Antibody variants against prostaglandin E synthase 3

Target, prostaglandin E synthase 3: MQPASAKWYDRRDYVFIEFCVEDSKDVNVNFEKLTFSCLRGSDNFKHLNEIDLFHCIDSNDCKHKRTDRSIFCCLRKGESGQSWPRLTKERAKLNWLSVDFNNWKDWEDDSDEDMSNFDHFSEDSQNSDDEKMPDLE

Starting antibody Fv, numbered sequentially along each chain: VH: QVQLVQSGAEVKKPGSSVKVSCKASGYTLKYHIIEWVRQAPGQGLEWMGIIMAFPEAEDYNQRFKGRVTITADESTSTAYMELSSLRSEDTAVYYCARRMSDGGGPERLWGQGTLVTVSS VL: DIVMTQTPLSLSVTPGQPASISCRSSQSLVNSSGYTNLHWYLQKPGQSPQLLIYEASNRASGVPDRFSGSGSGTDFTLKISRVEAEDVGVYYCMQRLDPHPTFGQGTKLEIK

Folding the sequences together gives this model.
């Protein structure tokens, strides 16, 4: 088992993590410990990430969404307004984890936008989407 | 008022190293991203790498094959770019750049540039 | 790397006339949030680059409204409705997706 590649950023109220696994299967996210596991779609290789978070989250108000390219996680911060100097409690460089520079913002200037553009996450247990708006691919 | 001020021009020999500084003036560096871009004489722009001091993170254009090291000191609001094993084709103006506040897009503030000349 | 191709590479324009610069990317520049990561810069002679247009179509602060950007996906255009003398310089498109930013070759704009 290897950890999946992941990138993260934070906002005033949330931490966002993207696990970069294409065509994932058997996705499992445990927000109480923050563990992520899945099977890679191309060969069923198992990914496991165990993340000891820097600060507390409200595990009852966290969500994830699976796409063909990634699994996105939205973690409610236990303490709003608290900037995270890193994702993990331990100061260590992890070769699978990076900052999502393209989504990073100075959220002192972005207090209300972080959820407005965020698709409603559901636990990736949903199996019915009689959705009117088509995905582009 | 707000500006990025880079260190002065340098003349270097092949095989040596250069370290260019980029100091943020007029505000406190906190969650800012600093990027480095170079421009050889008469040529276009080439991205070199990126750093954030808080959270601590950096990334590089692999074209430089580990010759570039980018660091930041948030206590002095200064970022540094060091390029080692210099070659004549590394002669260029080196720029630092950062995003402005409000999340309104990419790098809006650029340093004045630092000419590095590599000659034997 | 995402290849950014600009056309034309140079442009000579009579003052007051329009100008148009094309930029094509080797792959789509729309990210997972639906934003287009295509930006335009102007480098005036002897100066650092300055941002003109971000996210394909938004003018940066202080940029005159004679500048406009359009396009999506892989094909983008910068337009200047009436070229003025201070518009001379080199125009670059830039993308900020995986694995790292890349720039177009530049379009040099001169006044006839």
């Amino acid at each position: 088992m290897q950890p999946a590649s992941a990138k993260w950023y934070d906002r005033r109220d949330y931490v966002f993590i993207e696990f970069c696994v294409e065509d994932s299967k058997d996705v499992n996210v445990n927000f109480e410990k923050l563990t992520f596991s899945c099977l890679r779609g191309s060969d069923n290789f198992k990914h496991l990430n165990e993340i000891d978070l820097f600060h507390c989250i409200d595990s009852n108000d966290c969500k994830h969404k699976r796409t063909d390219r990634s699994i996105f996680c939205c973690l409610r911060k236990g303490e709003s307004g608290q900037s995270w100097p890193r994702l993990t409690k331990e100061r260590a460089k992890l070769n699978w984890l990076s900052v999502d520079f393209n989504n990073w913002k100075d959220w002192e200037d972005d207090s209300d936008e972080d959820m407005s553009n965020f698709d409603h996450f559901s636990e990736d247990s949903q199996n019915s989407d009689d959705e009117k708006m088509p995905d582009l691919e | 008022q707000v500006q990025l001020v880079q260190s002065g021009a340098e003349v270097k020999k092949p095989g040596s190293s250069v370290k260019v500084s980029c100091k943020a003036s007029g505000y406190t560096l906190k969650y800012h991203i600093i990027e480095w871009v170079r421009q050889a004489p008469g040529q276009g722009l080439e991205w070199m790498g990126i750093i954030m001091a808080f959270p601590e993170a950096e990334d590089y254009n692999q074209r430089f094959k580990g010759r570039v090291t980018i660091t930041a000191d948030e206590s002095t609001s200064t970022a540094y770019m060091e390029l080692s094993s210099l070659r004549s084709e590394d002669t260029a103006v080196y720029y630092c750049a950062r995003r402005m506040s409000d999340g309104g897009g990419p790098e809006r503030l650029w340093g004045q540039g630092t000419l590095v000349t590599v000659s034997s | 790397d995402i290849v950014m191709t600009q056309t034309p590479l140079s442009l000579s324009v009579t003052p007051g006339q329009p100008a148009s610069i094309s930029c094509r990317s080797s792959q789509s520049l729309v990210n997972s949030s639906g934003y287009t990561n295509l930006h335009w810069y102007l480098q005036k002679p002897g100066q650092s680059p300055q941002l003109l247009i971000y996210e394909a179509s938004n003018r940066a602060s202080g940029v005159p409204d004679r500048f406009s950007g359009s396009g999506s996906g892989t094909d983008f255009t910068l337009k200047i409705s009436r070229v003025e003398a201070e518009d001379v310089g080199v125009y670059y498109c830039m993308q900020r997706l995986d694995p790292h930013p890349t720039f177009g070759q530049g379009t040099k704009l001169e006044i006839k």

All structures and outcomes described here were computed predictions, not measurements.

Round 1. Heavy isoleucine 33 to aspartate, heavy phenylalanine 54 to tyrosine and light serine 32 to threonine sharply decreased predicted affinity. Heavy Ile33 had rested against target Phe101 and Trp104, heavy Phe54 against target Ser83, Trp84 and Pro85, and light Ser32 against target Phe72. The variant could not be placed reliably. Burying a carboxylate against two aromatic rings was a plausible cost, though no swap was isolated. The starting design remained the incumbent.

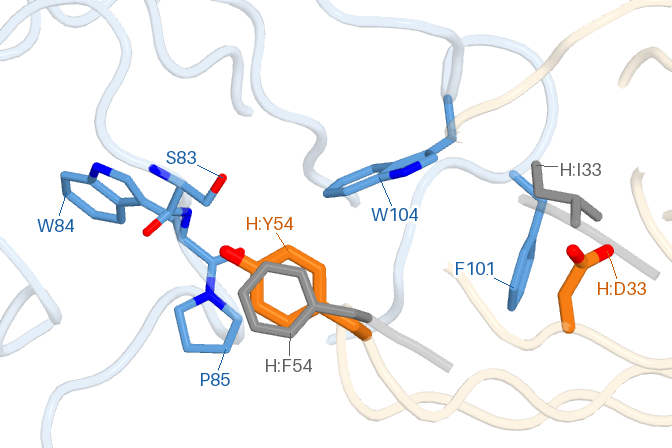
Heavy phenylalanine 54 to tyrosine and isoleucine 33 to aspartate, old side chains gray and new orange, with target Ser83, Trp84, Pro85, Phe101 and Trp104 in blue. Dashes in these pictures mark polar contacts in a single prediction; the text counts only contacts that most of the models share.

Round 2. Swapping heavy lysine 30 to leucine, aspartate 59 to phenylalanine and aspartate 102 to glutamate greatly decreased predicted affinity. Heavy Lys30 had only grazed target Glu108, heavy Asp59 had brushed target Phe101, and heavy Asp102 had lacked a stable partner. No dependable complex emerged, and these marginal contacts did not explain the loss.

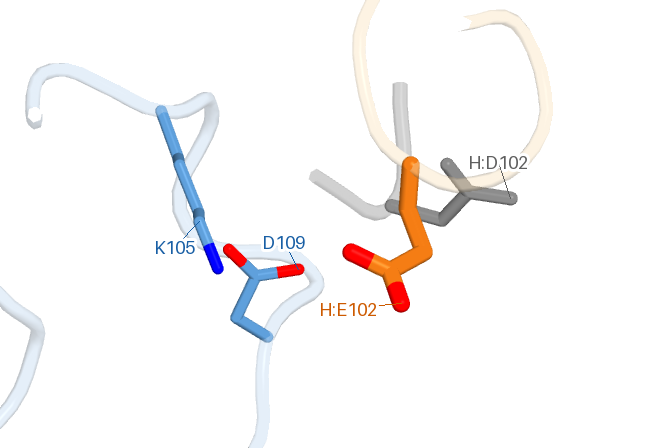
Heavy aspartate 102 to glutamate, with target Lys105 and Asp109.

Round 3. With heavy proline 55 to valine, glycine 105 to asparagine and glutamate 107 to aspartate, predicted affinity increased. In CDR-H2, Val55 kept proline's contacts with target Trp8 and Pro85 and added Val99 and Trp104, suggesting a fuller fit to this nonpolar patch. Neither CDR-H3 swap made a lasting contact, although either may have contributed. As the antibody shifted, heavy Glu56 gained a backbone hydrogen bond to target Lys93, light Asp98 bonded to target Asn102, and heavy Met52 left target Phe101. All three swaps entered the incumbent.

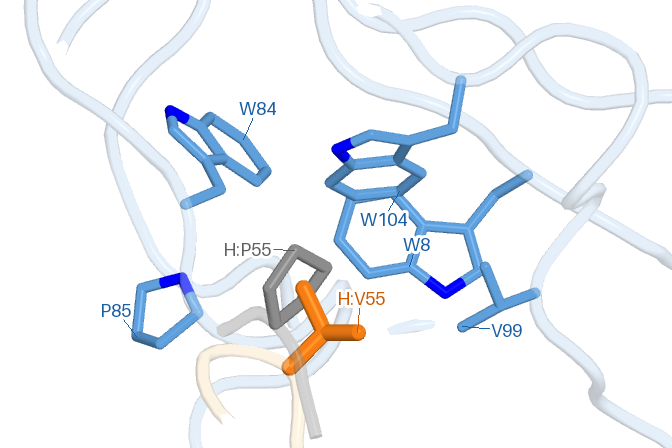
Heavy proline 55 to valine, overlaid on the new pose, with target Trp8, Pro85, Val99 and Trp104.

Round 4. Heavy glutamate 58 to threonine decreased predicted affinity. This CDR-H2 glutamate had formed a salt bridge with target Lys93, whereas the shorter, neutral threonine merely skimmed target Phe101. Losing the charge pair probably outweighed new packing between heavy Asp59 and that ring.

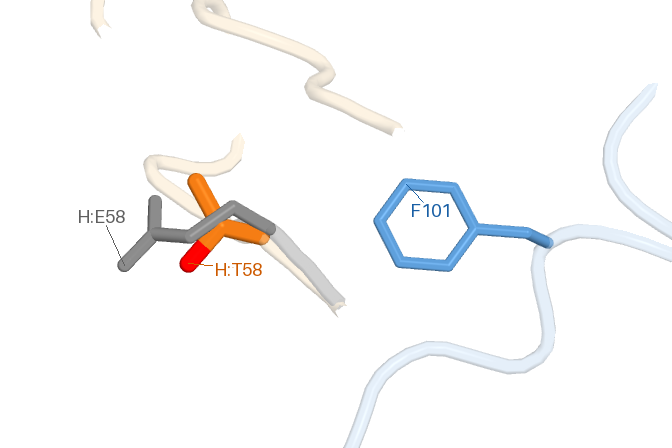
Heavy glutamate 58 to threonine, overlaid on the new pose, with target Phe101.

Round 5. Pairing heavy glutamate 58 to threonine with light asparagine 37 to leucine produced a large decrease in predicted affinity. The bridge to target Lys93 vanished again, while light position 37 held no steady contact before or after. The deeper loss implicated the leucine, perhaps through disturbed support for its loop, CDR-L1.

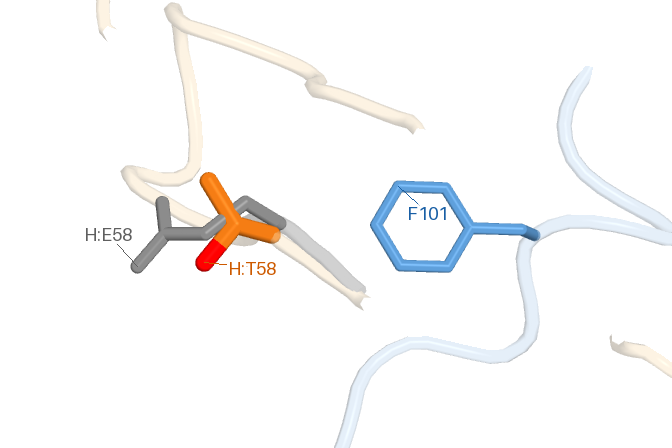
Heavy glutamate 58 to threonine, overlaid on this variant's pose, with target Phe101.

Round 6. Heavy phenylalanine 54 to methionine, heavy arginine 98 to histidine and light tyrosine 54 to tryptophan together decreased predicted affinity. Heavy Met54 retained target Pro85 but gave up Ser83 and Trp84, suggesting that a flexible chain covered this loop less well than a flat ring. Heavy His98 just reached target Asp106, and light Trp54, in the framework, found no regular partner.

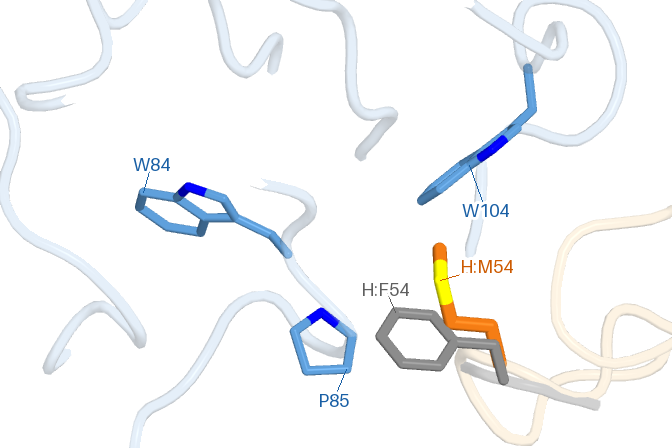
Heavy phenylalanine 54 to methionine, overlaid on the new pose, with target Trp84, Pro85 and Trp104.

Round 7. Heavy proline 106 to alanine and light alanine 60 to phenylalanine increased predicted affinity, and both joined the incumbent. Neither position consistently touched the target, but the antibody resettled. Heavy Asn105 hydrogen-bonded to the backbone of target Asn102, heavy Asp59 lay against target Phe101, and light Tyr35 bonded to target Asn117. Removing proline's backbone constraint may have let CDR-H3 position the neighboring asparagine, although the light swap could also have mattered.

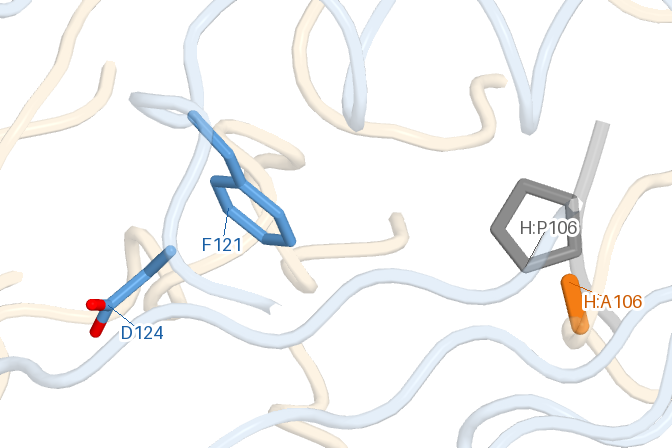
Heavy proline 106 to alanine, with target Phe121 and Asp124.

Round 8. After light glutamate 55 to arginine, predicted affinity decreased. This CDR-L2 charge reversal removed a salt bridge with target Lys105, which would be expected to repel arginine. Heavy Ser101 gained a backbone hydrogen bond with target Asp106, but heavy Asp59, heavy Arg99 and light Ser32 each lost a contact.

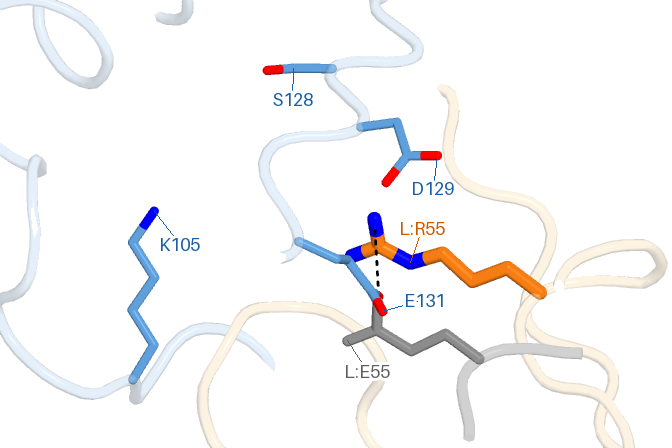
Light glutamate 55 to arginine, with target Lys105, Ser128, Asp129 and Glu131.

Round 9. Heavy alanine 57 to isoleucine and light serine 33 to asparagine decreased predicted affinity steeply. Heavy Ala57 had nestled against target Val99 and Phe101, while light Ser33 had scarcely met target Asn117. Isoleucine may have overcrowded a space suited to a methyl group, but the modelled complex was too uncertain to tell.

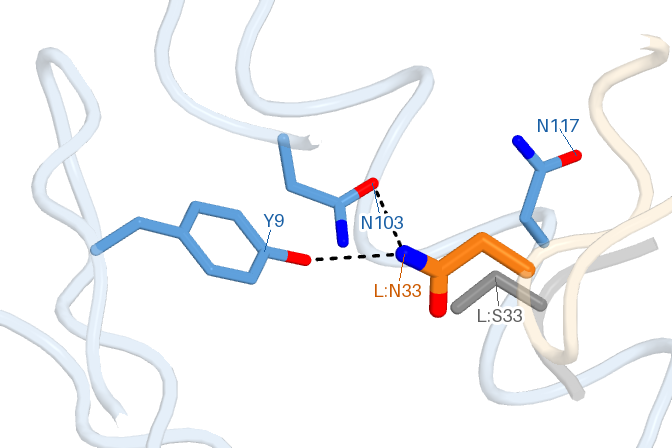
Light serine 33 to asparagine, with target Tyr9, Asn103 and Asn117.

Round 10. Combining heavy phenylalanine 54 to leucine, heavy glutamate 56 to aspartate and light tyrosine 35 to asparagine greatly decreased predicted affinity. Heavy Leu54 only brushed target Ser83 and Pro85. Heavy Asp56 kept the backbone bond to target Lys93 but lost the salt bridge to Arg91, and light Asn35 lost tyrosine's packing and hydrogen bond with target Asn117. Each smaller side chain apparently fell short of its partner.

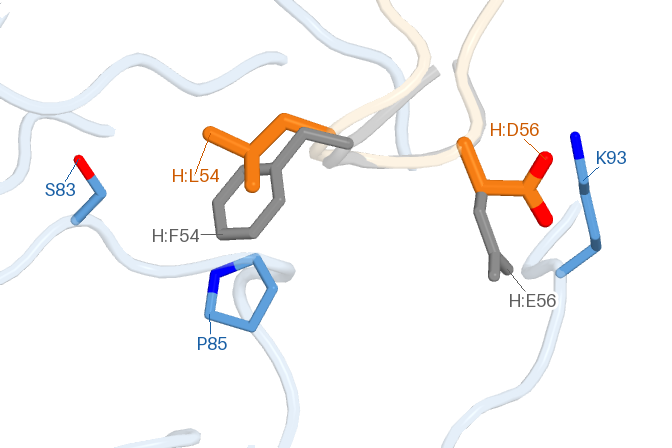
Heavy phenylalanine 54 to leucine and glutamate 56 to aspartate, overlaid on the new pose, with target Ser83, Pro85 and Lys93.

Round 11. Heavy phenylalanine 54 to isoleucine, heavy aspartate 59 to glutamate and light arginine 96 to glutamate brought a large decrease in predicted affinity. Heavy Ile54 held only Pro85 of the target loop, whereas heavy Glu59 still met target Phe101 and light Glu96 made a backbone hydrogen bond to target Asn102. Heavy Arg99 lost its bond to target Trp104, and light Tyr35 left target Asn117, so the cost was probably distributed.

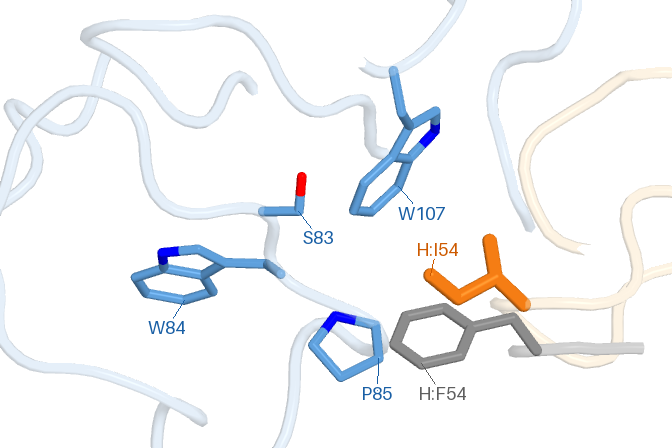
Heavy phenylalanine 54 to isoleucine, with target Ser83, Trp84, Pro85 and Trp107.

Round 12. Heavy asparagine 105 to glutamate sharply decreased predicted affinity. The hydrogen bond to the backbone of target Asn102 disappeared, as did contacts made by heavy Asp59, heavy Arg99 and light Ser32. An amide can donate a hydrogen bond where a carboxylate cannot, which may explain why this single swap unsettled the wider interface.

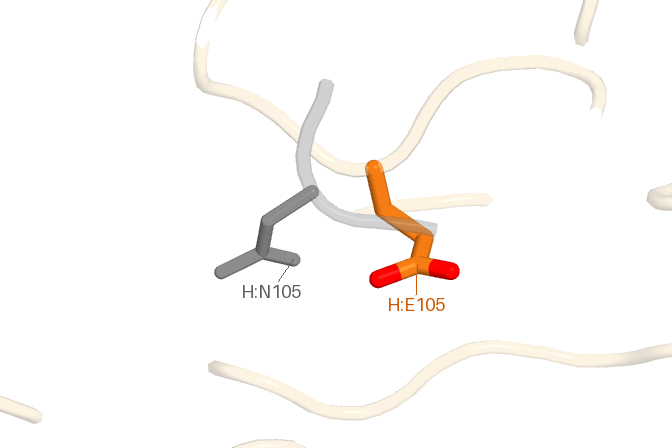
Heavy asparagine 105 to glutamate, overlaid on the new pose.

Round 13. Light serine 32 to tyrosine, arginine 96 to leucine and aspartate 98 to glutamate left predicted affinity essentially unchanged. Light Tyr32 kept target Phe72, reached Phe121 and made a backbone hydrogen bond with Ser122. In CDR-L3, Glu98 preserved a salt bridge with target Lys7 but lost the bond to target Asn102, which light Leu96 hardly reached. Gains and losses seemingly cancelled, and the incumbent stayed.

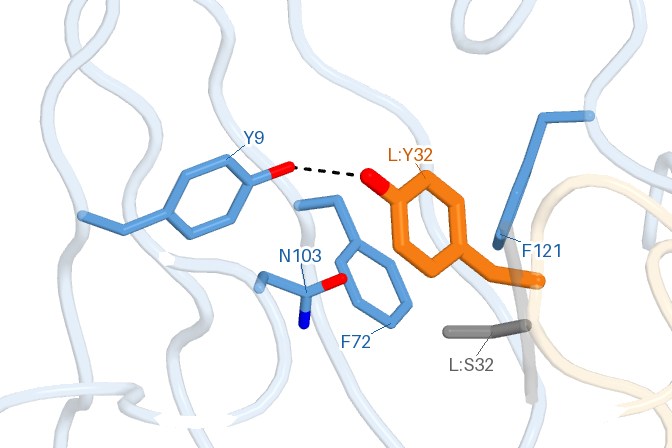
Light serine 32 to tyrosine, with target Tyr9, Phe72, Asn103 and Phe121.

Round 14. With heavy arginine 99 to alanine, predicted affinity decreased. This CDR-H3 arginine had hydrogen-bonded to the backbone of target Phe101 and Trp104, a role for which a methyl group has neither reach nor donors. Light Tyr35 also parted from target Asn117.

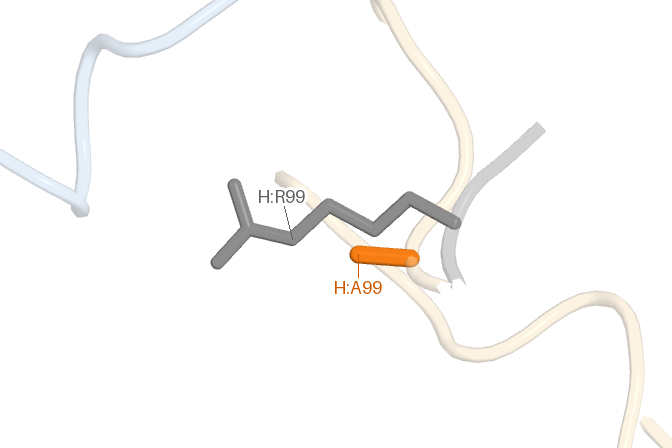
Heavy arginine 99 to alanine, overlaid on the new pose.

Round 15. Heavy phenylalanine 54 to serine and light asparagine 31 to serine decreased predicted affinity. Small, polar heavy Ser54 only grazed target Pro85, probably leaving the loop poorly covered. Light Ser31 lost a faint contact with target Asn103, and nearby light Ser32 and Tyr35 disengaged, so either swap could have contributed.

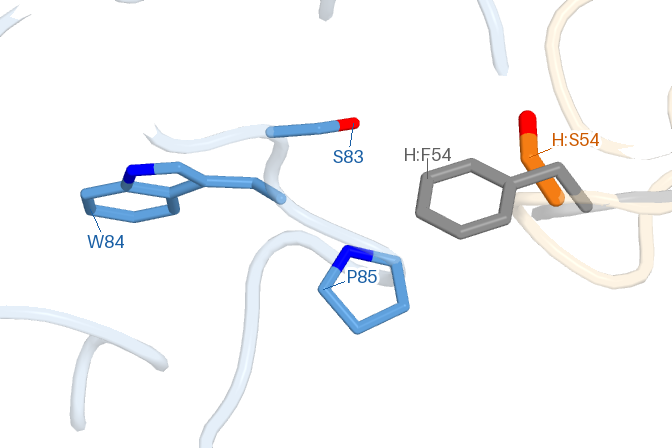
Heavy phenylalanine 54 to serine, with target Ser83, Trp84 and Pro85.

Round 16. Swapping heavy tyrosine 31 to aspartate and light serine 33 to aspartate led to a decrease in predicted affinity. The CDR-H1 swap removed glancing contacts with target Trp104 and Glu108, while light Asp33 came against target Lys132. These modest changes did not clearly explain the result.

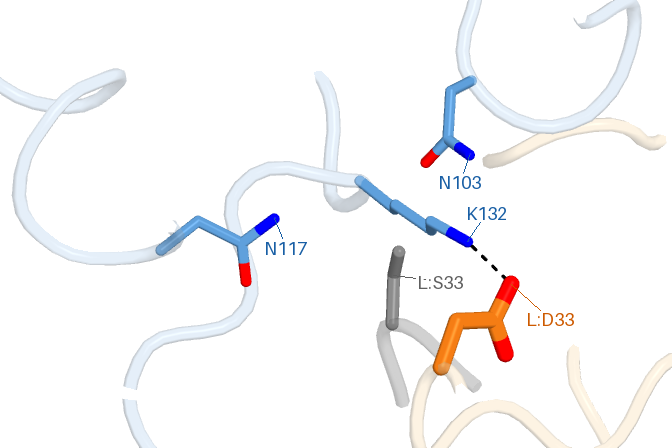
Light serine 33 to aspartate, with target Asn103, Asn117 and Lys132.

Round 17. Heavy methionine 52 to leucine increased predicted affinity and was kept. Both side chains lay against target Trp104, so the contacts alone offered no explanation. Leucine, being branched and less flexible, may have fitted the indole ring at a smaller cost in conformational freedom.

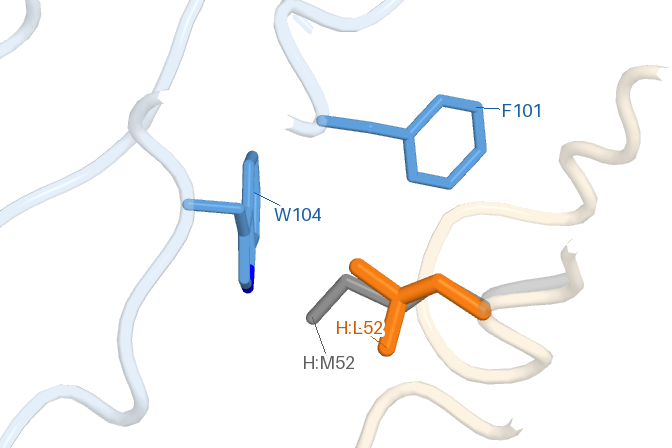
Heavy methionine 52 to leucine, with target Phe101 and Trp104.

The best design combined the swaps of rounds 3, 7 and 17, with a confidently modelled interface and a large increase in predicted affinity over the start.

Final design: VH: QVQLVQSGAEVKKPGSSVKVSCKASGYTLKYHIIEWVRQAPGQGLEWMGIILAFVEAEDYNQRFKGRVTITADESTSTAYMELSSLRSEDTAVYYCARRMSDGGNADRLWGQGTLVTVSS VL: DIVMTQTPLSLSVTPGQPASISCRSSQSLVNSSGYTNLHWYLQKPGQSPQLLIYEASNRFSGVPDRFSGSGSGTDFTLKISRVEAEDVGVYYCMQRLDPHPTFGQGTKLEIK

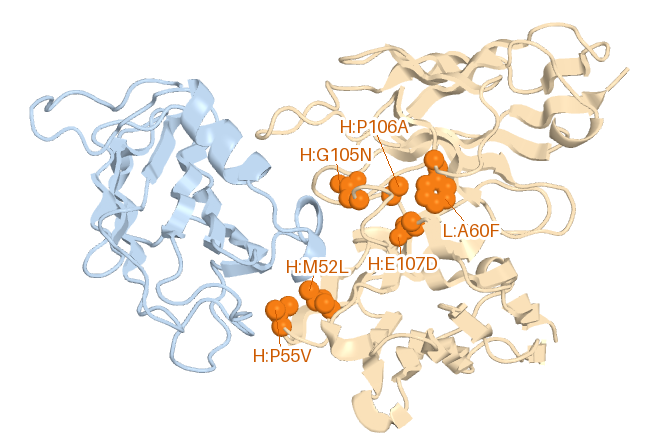
The final complex, target pale blue and antibody pale orange, with side chains that differ from the start as orange spheres.

The predictions favored a closely fitted nonpolar surface over target Val99, Phe101 and Trp104, supplied by heavy Ile33, Ile50, Leu52, Val55 and a small Ala57. They also favored heavy Phe54 against the target loop from Ser83 to Pro85. Every variant replacing it fared worse, although each carried other swaps.

Around this core, the preferred designs had hydrogen-bond donors, heavy Arg99 and Asn105, facing the target backbone. Acidic residues met target bases: heavy Glu56 with Arg91 and light Asp98 with Lys7. Glutamate was also preferred at heavy 58 and light 55, though their salt bridges were not evident in the final model. The predictions argued against neutralizing or reversing these two charges or removing the donors and, less certainly, against charge at heavy 33, bulk at heavy 57 and leucine at light 37.